Q: A phenylalanine on one of the target's strands sits among isoleucines, in an oily patch that extends onto a helix with two more phenylalanines. The target is a SWIM-type domain-containing protein from Fervidicoccus fontis, and the binder is an 80-residue minibinder.

Target: MSSSSIEKERIENAKKLCSEYSFGLPESSKGKALVKALEKKIVIISRNPLIAVFLGDKEDHILIPYSFCSCTDFSLNVIYREKRQNCYHLYSYCLAEKMGLITEKIINEPTVLFLIIKDIFENGKSKLLRK

Starting design: QDEEEEERRRRRIMRVRFIRYLLRTGSRDLLTLMVADFISRTGMEDLIREVFPDDSEEGRRLRAILRMVERRQRRRRRRQ

Folding the sequences together gives this model.
Amino acid sequence: MSSSSIEKERIENAKKLCSEYSFGLPESSKGKALVKALEKKIVIISRNPLIAVFLGDKEDHILIPYSFCSCTDFSLNVIYREKRQNCYHLYSYCLAEKMGLITEKIINEPTVLFLIIKDIFENGKSKLLRK
Amino acid sequence: QDEEEEERRRRRIMRVRFIRYLLRTGSRDLLTLMVADFISRTGMEDLIREVFPDDSEEGRRLRAILRMVERRQRRRRRRQ
Repeated sequence: MSSSSIEKERIENAKKLCSEYSFGLPESSKGKALVKALEKKIVIISRNPLIAVFLGDKEDHILIPYSFCSCTDFSLNVIYREKRQNCYHLYSYCLAEKMGLITEKIINEPTVLFLIIKDIFENGKSKLLRK
Repeated sequence: QDEEEEERRRRRIMRVRFIRYLLRTGSRDLLTLMVADFISRTGMEDLIREVFPDDSEEGRRLRAILRMVERRQRRRRRRQ
């Protein structure tokens, strides 16, 4: 019928398929995850090995789906405290994947790939990836 | 301040866990660049032991890469 109705169905299907990655997340975090997936802020920068980036408002995060995120929440609440299976950035990756909204910006040059990753770990954002 | 130091420590640990992923996938060029940059900073040996047991294959491979990078850095310094 309408594109709005089809879009709502696609979103609800993605939420069902990704439900295991949303367990224990606050509703505000689930909302942020959806918004960022819809804005195409999930970027694959390498496929061998698989490395992705979550482009946040204030910080970027390195993702290895579905086992790693460089964010503070993952280190504290998933690894150290074992309170959750994932952070909302990995939930966002799942939503983007199931909706076909992942952006690919594959970096084949190891030096350039390294600089992107280093900038995120040290400075919280990759200037190169964002421009 | 104490919270900032704890956060910095967690970030270093996360970087080492990312290096573990690179070891497992055989991404030699990216791995070498990450290790070379990382050992230019202090505390690498302690973090390796925390993430990789001394008798693990991953720890052994990482320490071999560390030695290789250190040799190359010493040679560059002598030529300057």

How do they meet?

A: The binder's first helix lies across that phenylalanine, target F68, while its second lies along target F114 and I117. All structures and outcomes here are model predictions, untested by experiment. Mutations are always in the binder, and each mutant is compared with the current lead, initially the starting design.

Q: What does M34E/V51S do?

A: M34 rests on target F114, I117 and F121; V51 has no steady target contact. The modelled interaction gets much weaker. The binder shifts, and E34 keeps F114 but otherwise meets target P110 and hydrogen-bonds to T111. A charge probably suits methionine's oily site poorly, though V51S may also disturb the fold.

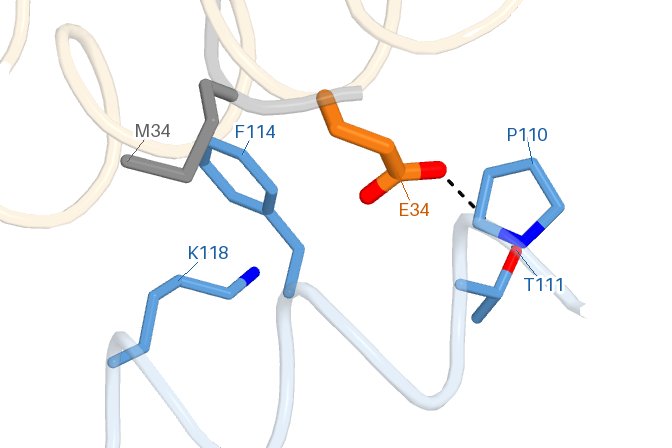
M34E near target P110, T111, F114 and K118, with the old side chain gray, the new one orange and target residues blue. Dashes in these pictures mark polar contacts in a single prediction; some don't hold up in repeat predictions, and the text doesn't count them.

Q: And Y21F/R41V?

A: Y21 touches target P49, L50 and I64 and hydrogen-bonds to the L50 backbone. R41 forms a salt bridge with target E122 but sits near the like-charged K118. Predicted binding is essentially unchanged. F21 keeps P49 and I64, while V41 loses touch with the target, suggesting that neither polar link is essential.

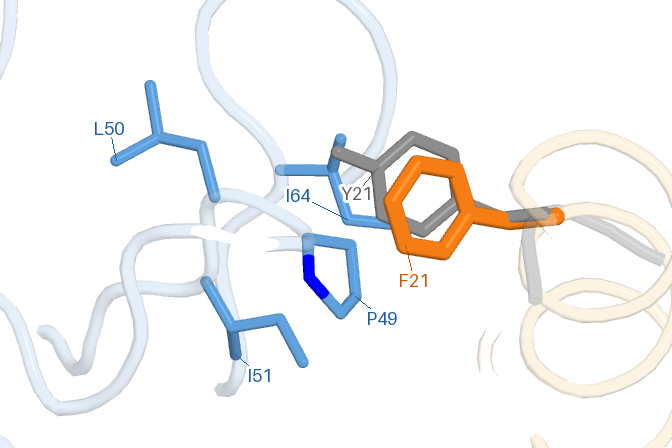
Y21F beside target P49, L50, I51 and I64.

Q: What about L22M/R41Y?

A: L22 only grazes target P49 and I51, and R41 pairs with E122. This mutant is disfavored by the calculation. M22 settles against both its neighbors and Y41 hydrogen-bonds to E122, so the contacts offer no clear explanation.

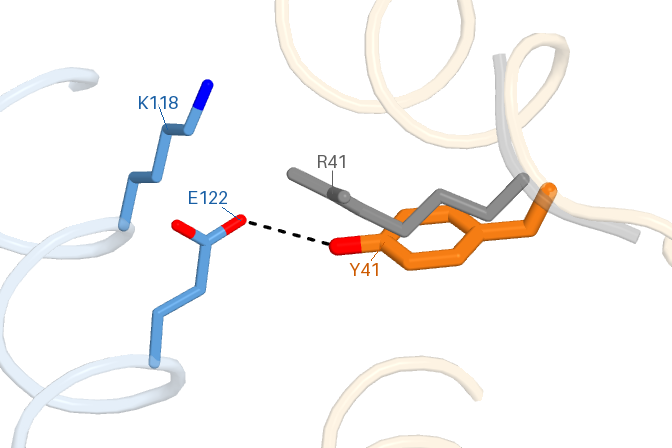
R41Y with target K118 and E122.

Q: How does F18Y/L22Y fare?

A: F18 nests among target I51, I62, I64, F68, I117 and F121, with L22 at the rim. The pair is expected to hurt badly, and no reliable binding arrangement emerges. Burying a hydroxyl among hydrocarbons may be costly, or a ring at 22 may crowd the rim.

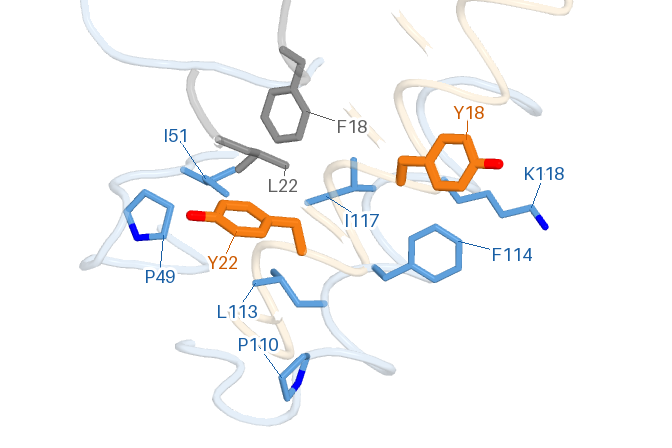
F18Y/L22Y overlaid on the lead's pose, near target P49, I51, F114 and I117.

Q: What happens with L30W/M34Y?

A: L30 lies against target L113, F114 and I117, and M34 against F114, I117 and F121. Binding is predicted to weaken sharply. W30 reaches target P49 and P110 but loses I117, and Y34 retains only F114. The rings seem too bulky to sit where the slimmer side chains do.

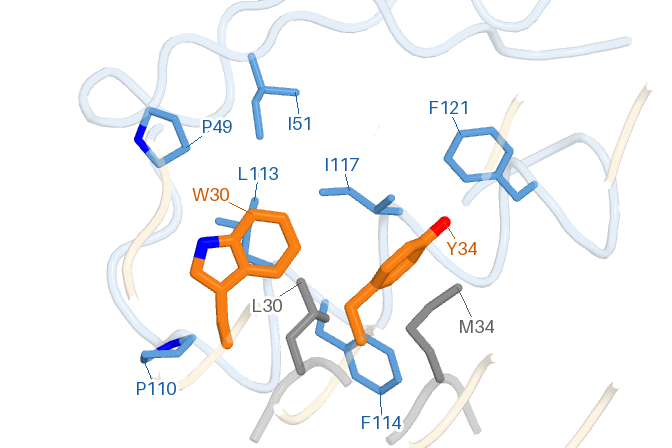
L30W/M34Y among target P49, P110, L113, F114, I117 and F121.

Q: And F18L/S27A?

A: F18 fills the hydrophobic pocket, and S27, in the loop between the two helices, touches target P49. The calculation strongly disfavors this mutant and cannot place it with confidence. Leucine is oily but smaller than phenylalanine and may underfill the pocket, though this pair alone cannot assign blame.

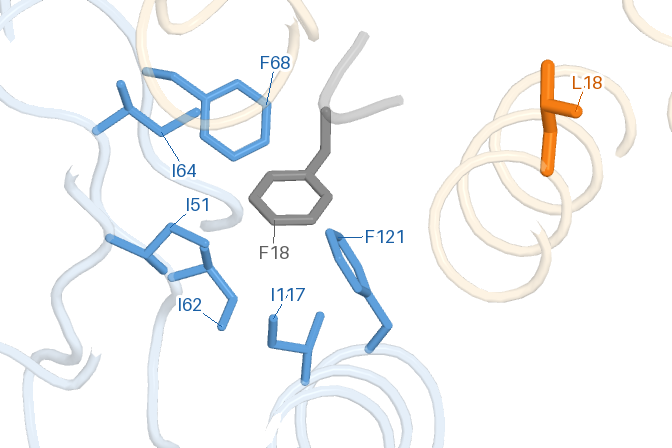
F18L overlaid on the lead's pose, among target I51, I62, I64, F68, I117 and F121.

Q: What comes of F18H/R41H?

A: F18 occupies the pocket and R41 bridges to target E122. The modelled interaction becomes far weaker. The binder docks differently, with H18 against target F68, S70 and S75, and H41 against E122. Histidine's ring is polar, which plausibly makes it a poor match for the isoleucines.

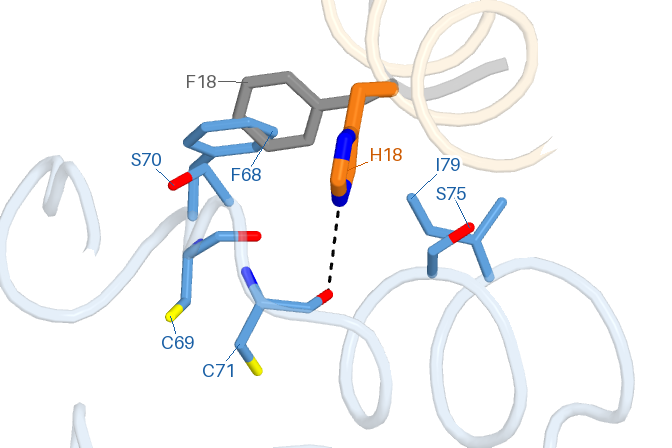
F18H near target F68, S70, S75 and I79.

Q: How about F18M/L22I?

A: These replace the ring in the pocket and the leucine brushing target P49 and I51. A large loss of binding is predicted, with no dependable pose. Flexible methionine may not reproduce a flat ring's fit, and isoleucine, branched near the backbone, is less comfortable in a helix than leucine.

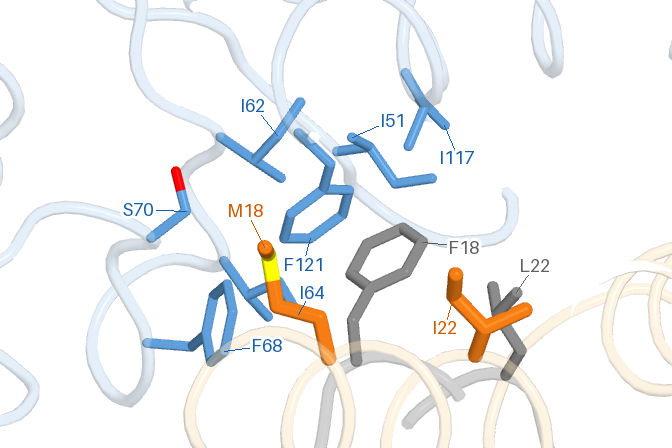
F18M/L22I overlaid on the lead's pose, near target I51, I62, I64, F68, I117 and F121.

Q: What does R17V/L30A do?

A: R17 leans on target I79, and L30 on L113, F114 and I117. Together the mutations are expected to hurt greatly. A30 makes no steady contact, V17 meets target F68, and as the binder shifts, its Y21 loses the backbone hydrogen bond. Alanine is probably too short to anchor the second helix, though R17V may contribute.

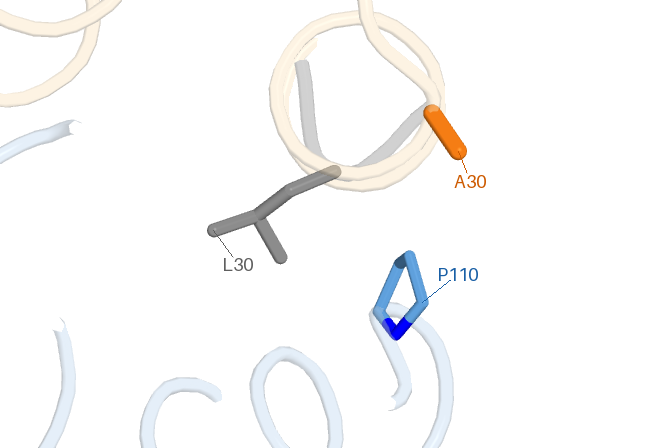
L30A with target P110.

Q: And E7L/L22F?

A: The binder's E7 hydrogen-bonds to target T72, while L22 skims P49 and I51. This mutant is predicted to bind much more weakly, and its placement is uncertain. The lost hydrogen bond or crowding by the new ring could be responsible.

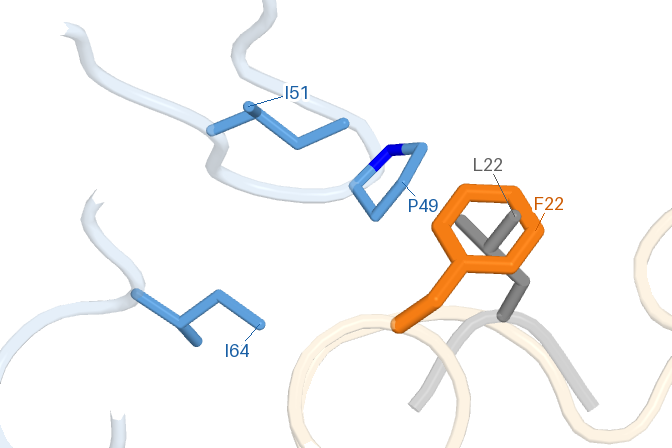
L22F overlaid on the lead's pose, beside target P49, I51 and I64.

Q: What about R10V/R41M?

A: The binder's R10 makes glancing contact with target S75, and R41 pairs with E122. The calculation has no real preference. V10 sits against target S75 and L76, M41 only brushes E122, and binder R20 and R24 gain salt bridges to the target's E7. Gains and losses at these edges may simply balance.

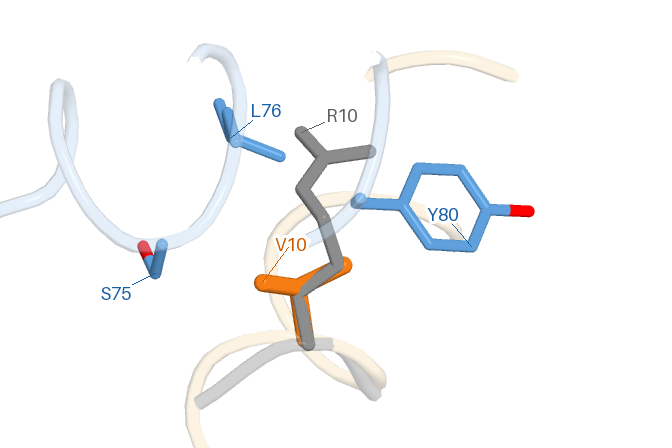
R10V beside target S75, L76 and Y80.

Q: How does S27A/R78A fare?

A: S27 touches target P49; R78, in the fourth helix, has no steady target contact. The pair is predicted to strengthen binding and becomes the current lead. A27 stays on P49, A78 remains out of contact, and binder R10 now rests on target S75. A methyl may suit proline better than a hydroxyl does, or removing a charge may ease repulsion in the arginine-rich tail. The result also points to F18L as the problem in F18L/S27A.

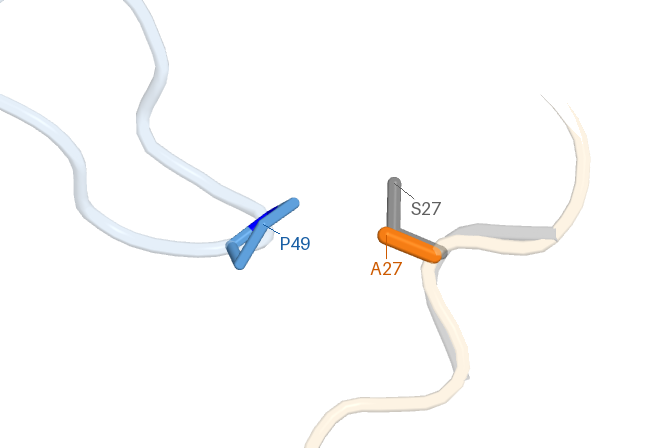
S27A next to target P49.

Q: On that lead, what does E7L/R17L do?

A: The binder's E7 hydrogen-bonds to target T72, and R17 lies on I79. The modelled interaction gets weaker. L7 hardly reaches T72, L17 moves to target F68, and binder R10 leaves S75. Polar side chains may suit this border better. Since E7L still permits a pose here, L22F looks the likelier cause of the earlier large loss.

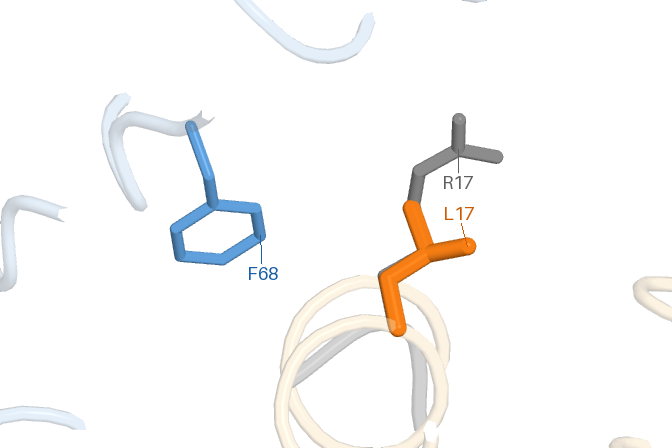
R17L beside target F68.

Q: And E6R/F18I?

A: E6 has no steady target contact, whereas F18 sits in the middle of the oily patch. This mutant is heavily disfavored by the calculation, which finds no convincing pose. Isoleucine probably cannot span the pocket as the ring does, though the charge reversal is not tested separately.

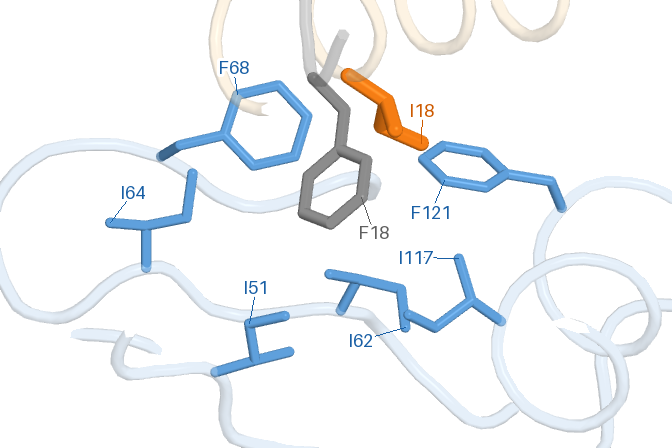
F18I overlaid on the lead's pose, among target I51, I62, I64, F68, I117 and F121.

Q: What happens with F18N/L33F?

A: F18 is in the pocket, and L33 lies on target P110 and F114. Predicted binding weakens drastically, leaving no trustworthy arrangement. A small polar amide would leave the pocket underfilled and lack hydrogen-bond partners, and this likely masks whatever L33F does.

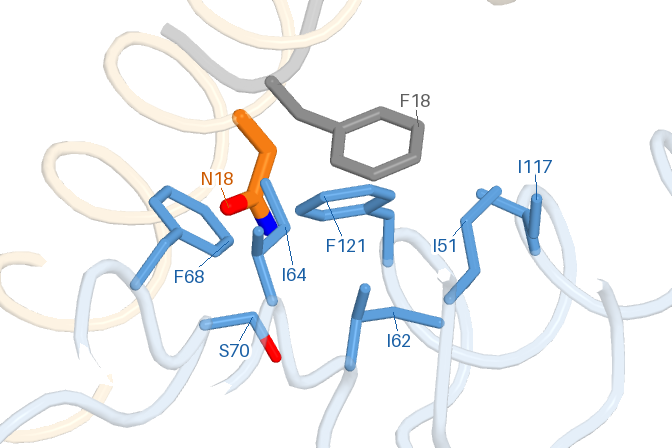
F18N overlaid on the lead's pose, among target I51, I62, I64, F68, I117 and F121.

Q: How about A27V/D37L?

A: A27 touches target P49, while D37 rests on F114 and forms a salt bridge with K118. These mutations are expected to hurt severely, and the binder cannot be placed reliably. Leucine cannot pair with lysine, and valine may be too bulky for the loop; either could matter.

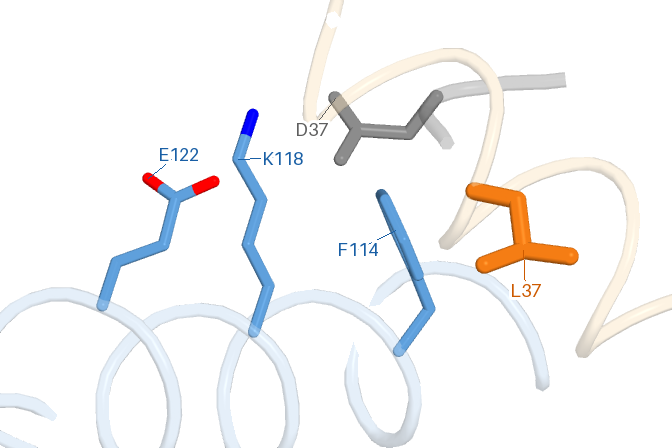
D37L overlaid on the lead's pose, near target F114, K118 and E122.

Q: What comes of Y21I/D37F?

A: Y21 covers target P49 and I64 and bonds to the L50 backbone; D37 pairs with K118. Much weaker binding is predicted, without a credible pose. The mutant gives up both the salt bridge and the ring that Y21F preserves, and their costs cannot be separated.

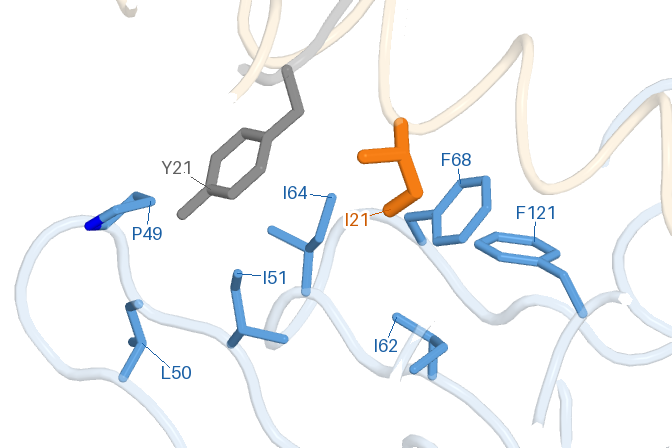
Y21I overlaid on the lead's pose, near target P49, L50, I51 and I64.

Q: And T32E/I48L?

A: Neither T32, in the second helix, nor I48, in the third, steadily touches the target. The mutant is favored by the calculation and becomes the current lead. Neither new residue makes contact, but binder R41 now lies against target E122, and D37 is no longer close to that like charge. The benefit may be indirect, since glutamate and leucine generally favor helices more than threonine and isoleucine do.

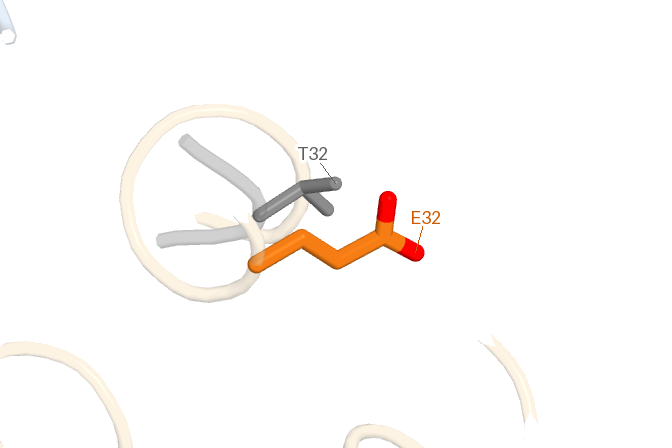
T32E, with no target residue close enough to be drawn.

Q: Which design is best overall?

A: That lead, carrying S27A/T32E/I48L/R78A. It has a confidently modelled interface and is predicted to bind far more tightly than the starting design.

Final design: QDEEEEERRRRRIMRVRFIRYLLRTGARDLLELMVADFISRTGMEDLLREVFPDDSEEGRRLRAILRMVERRQRRRRARQ

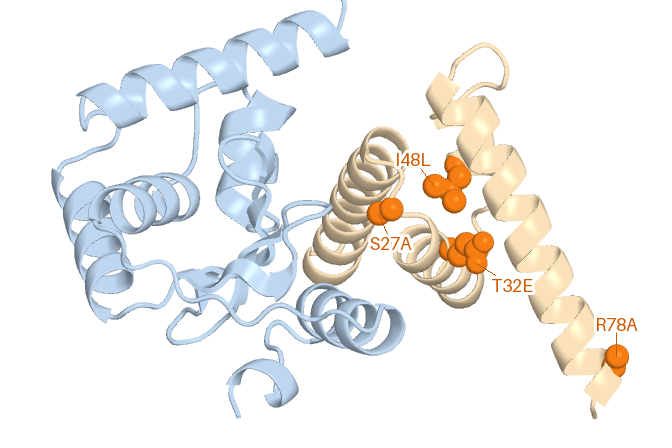
The final complex, with the target pale blue, the binder pale orange and side chains that differ from the start as orange spheres.

Q: What does this target want from a binder?

A: The predictions favor phenylalanine at binder position 18, in the pocket formed by target I51, I62, I64, F68, I117 and F121. Every mutant replacing it fares far worse, although each carries a second mutation. Around it, they favor medium-sized hydrophobic side chains: M14 over target F68, and L30, L33 and M34 along the face bearing target F114. They also favor keeping a ring at binder position 21 and a small residue at 27, both against target P49, and D37 opposite target K118.

Binder positions 10 and 41 appear more forgiving, and helix-friendly residues away from the interface may help. The calculations argue against rings at 22, 30 and 34, trimming L30 to alanine, a charge at 34, and hydrophobic replacements for D37, with the caution that all these come from paired mutations.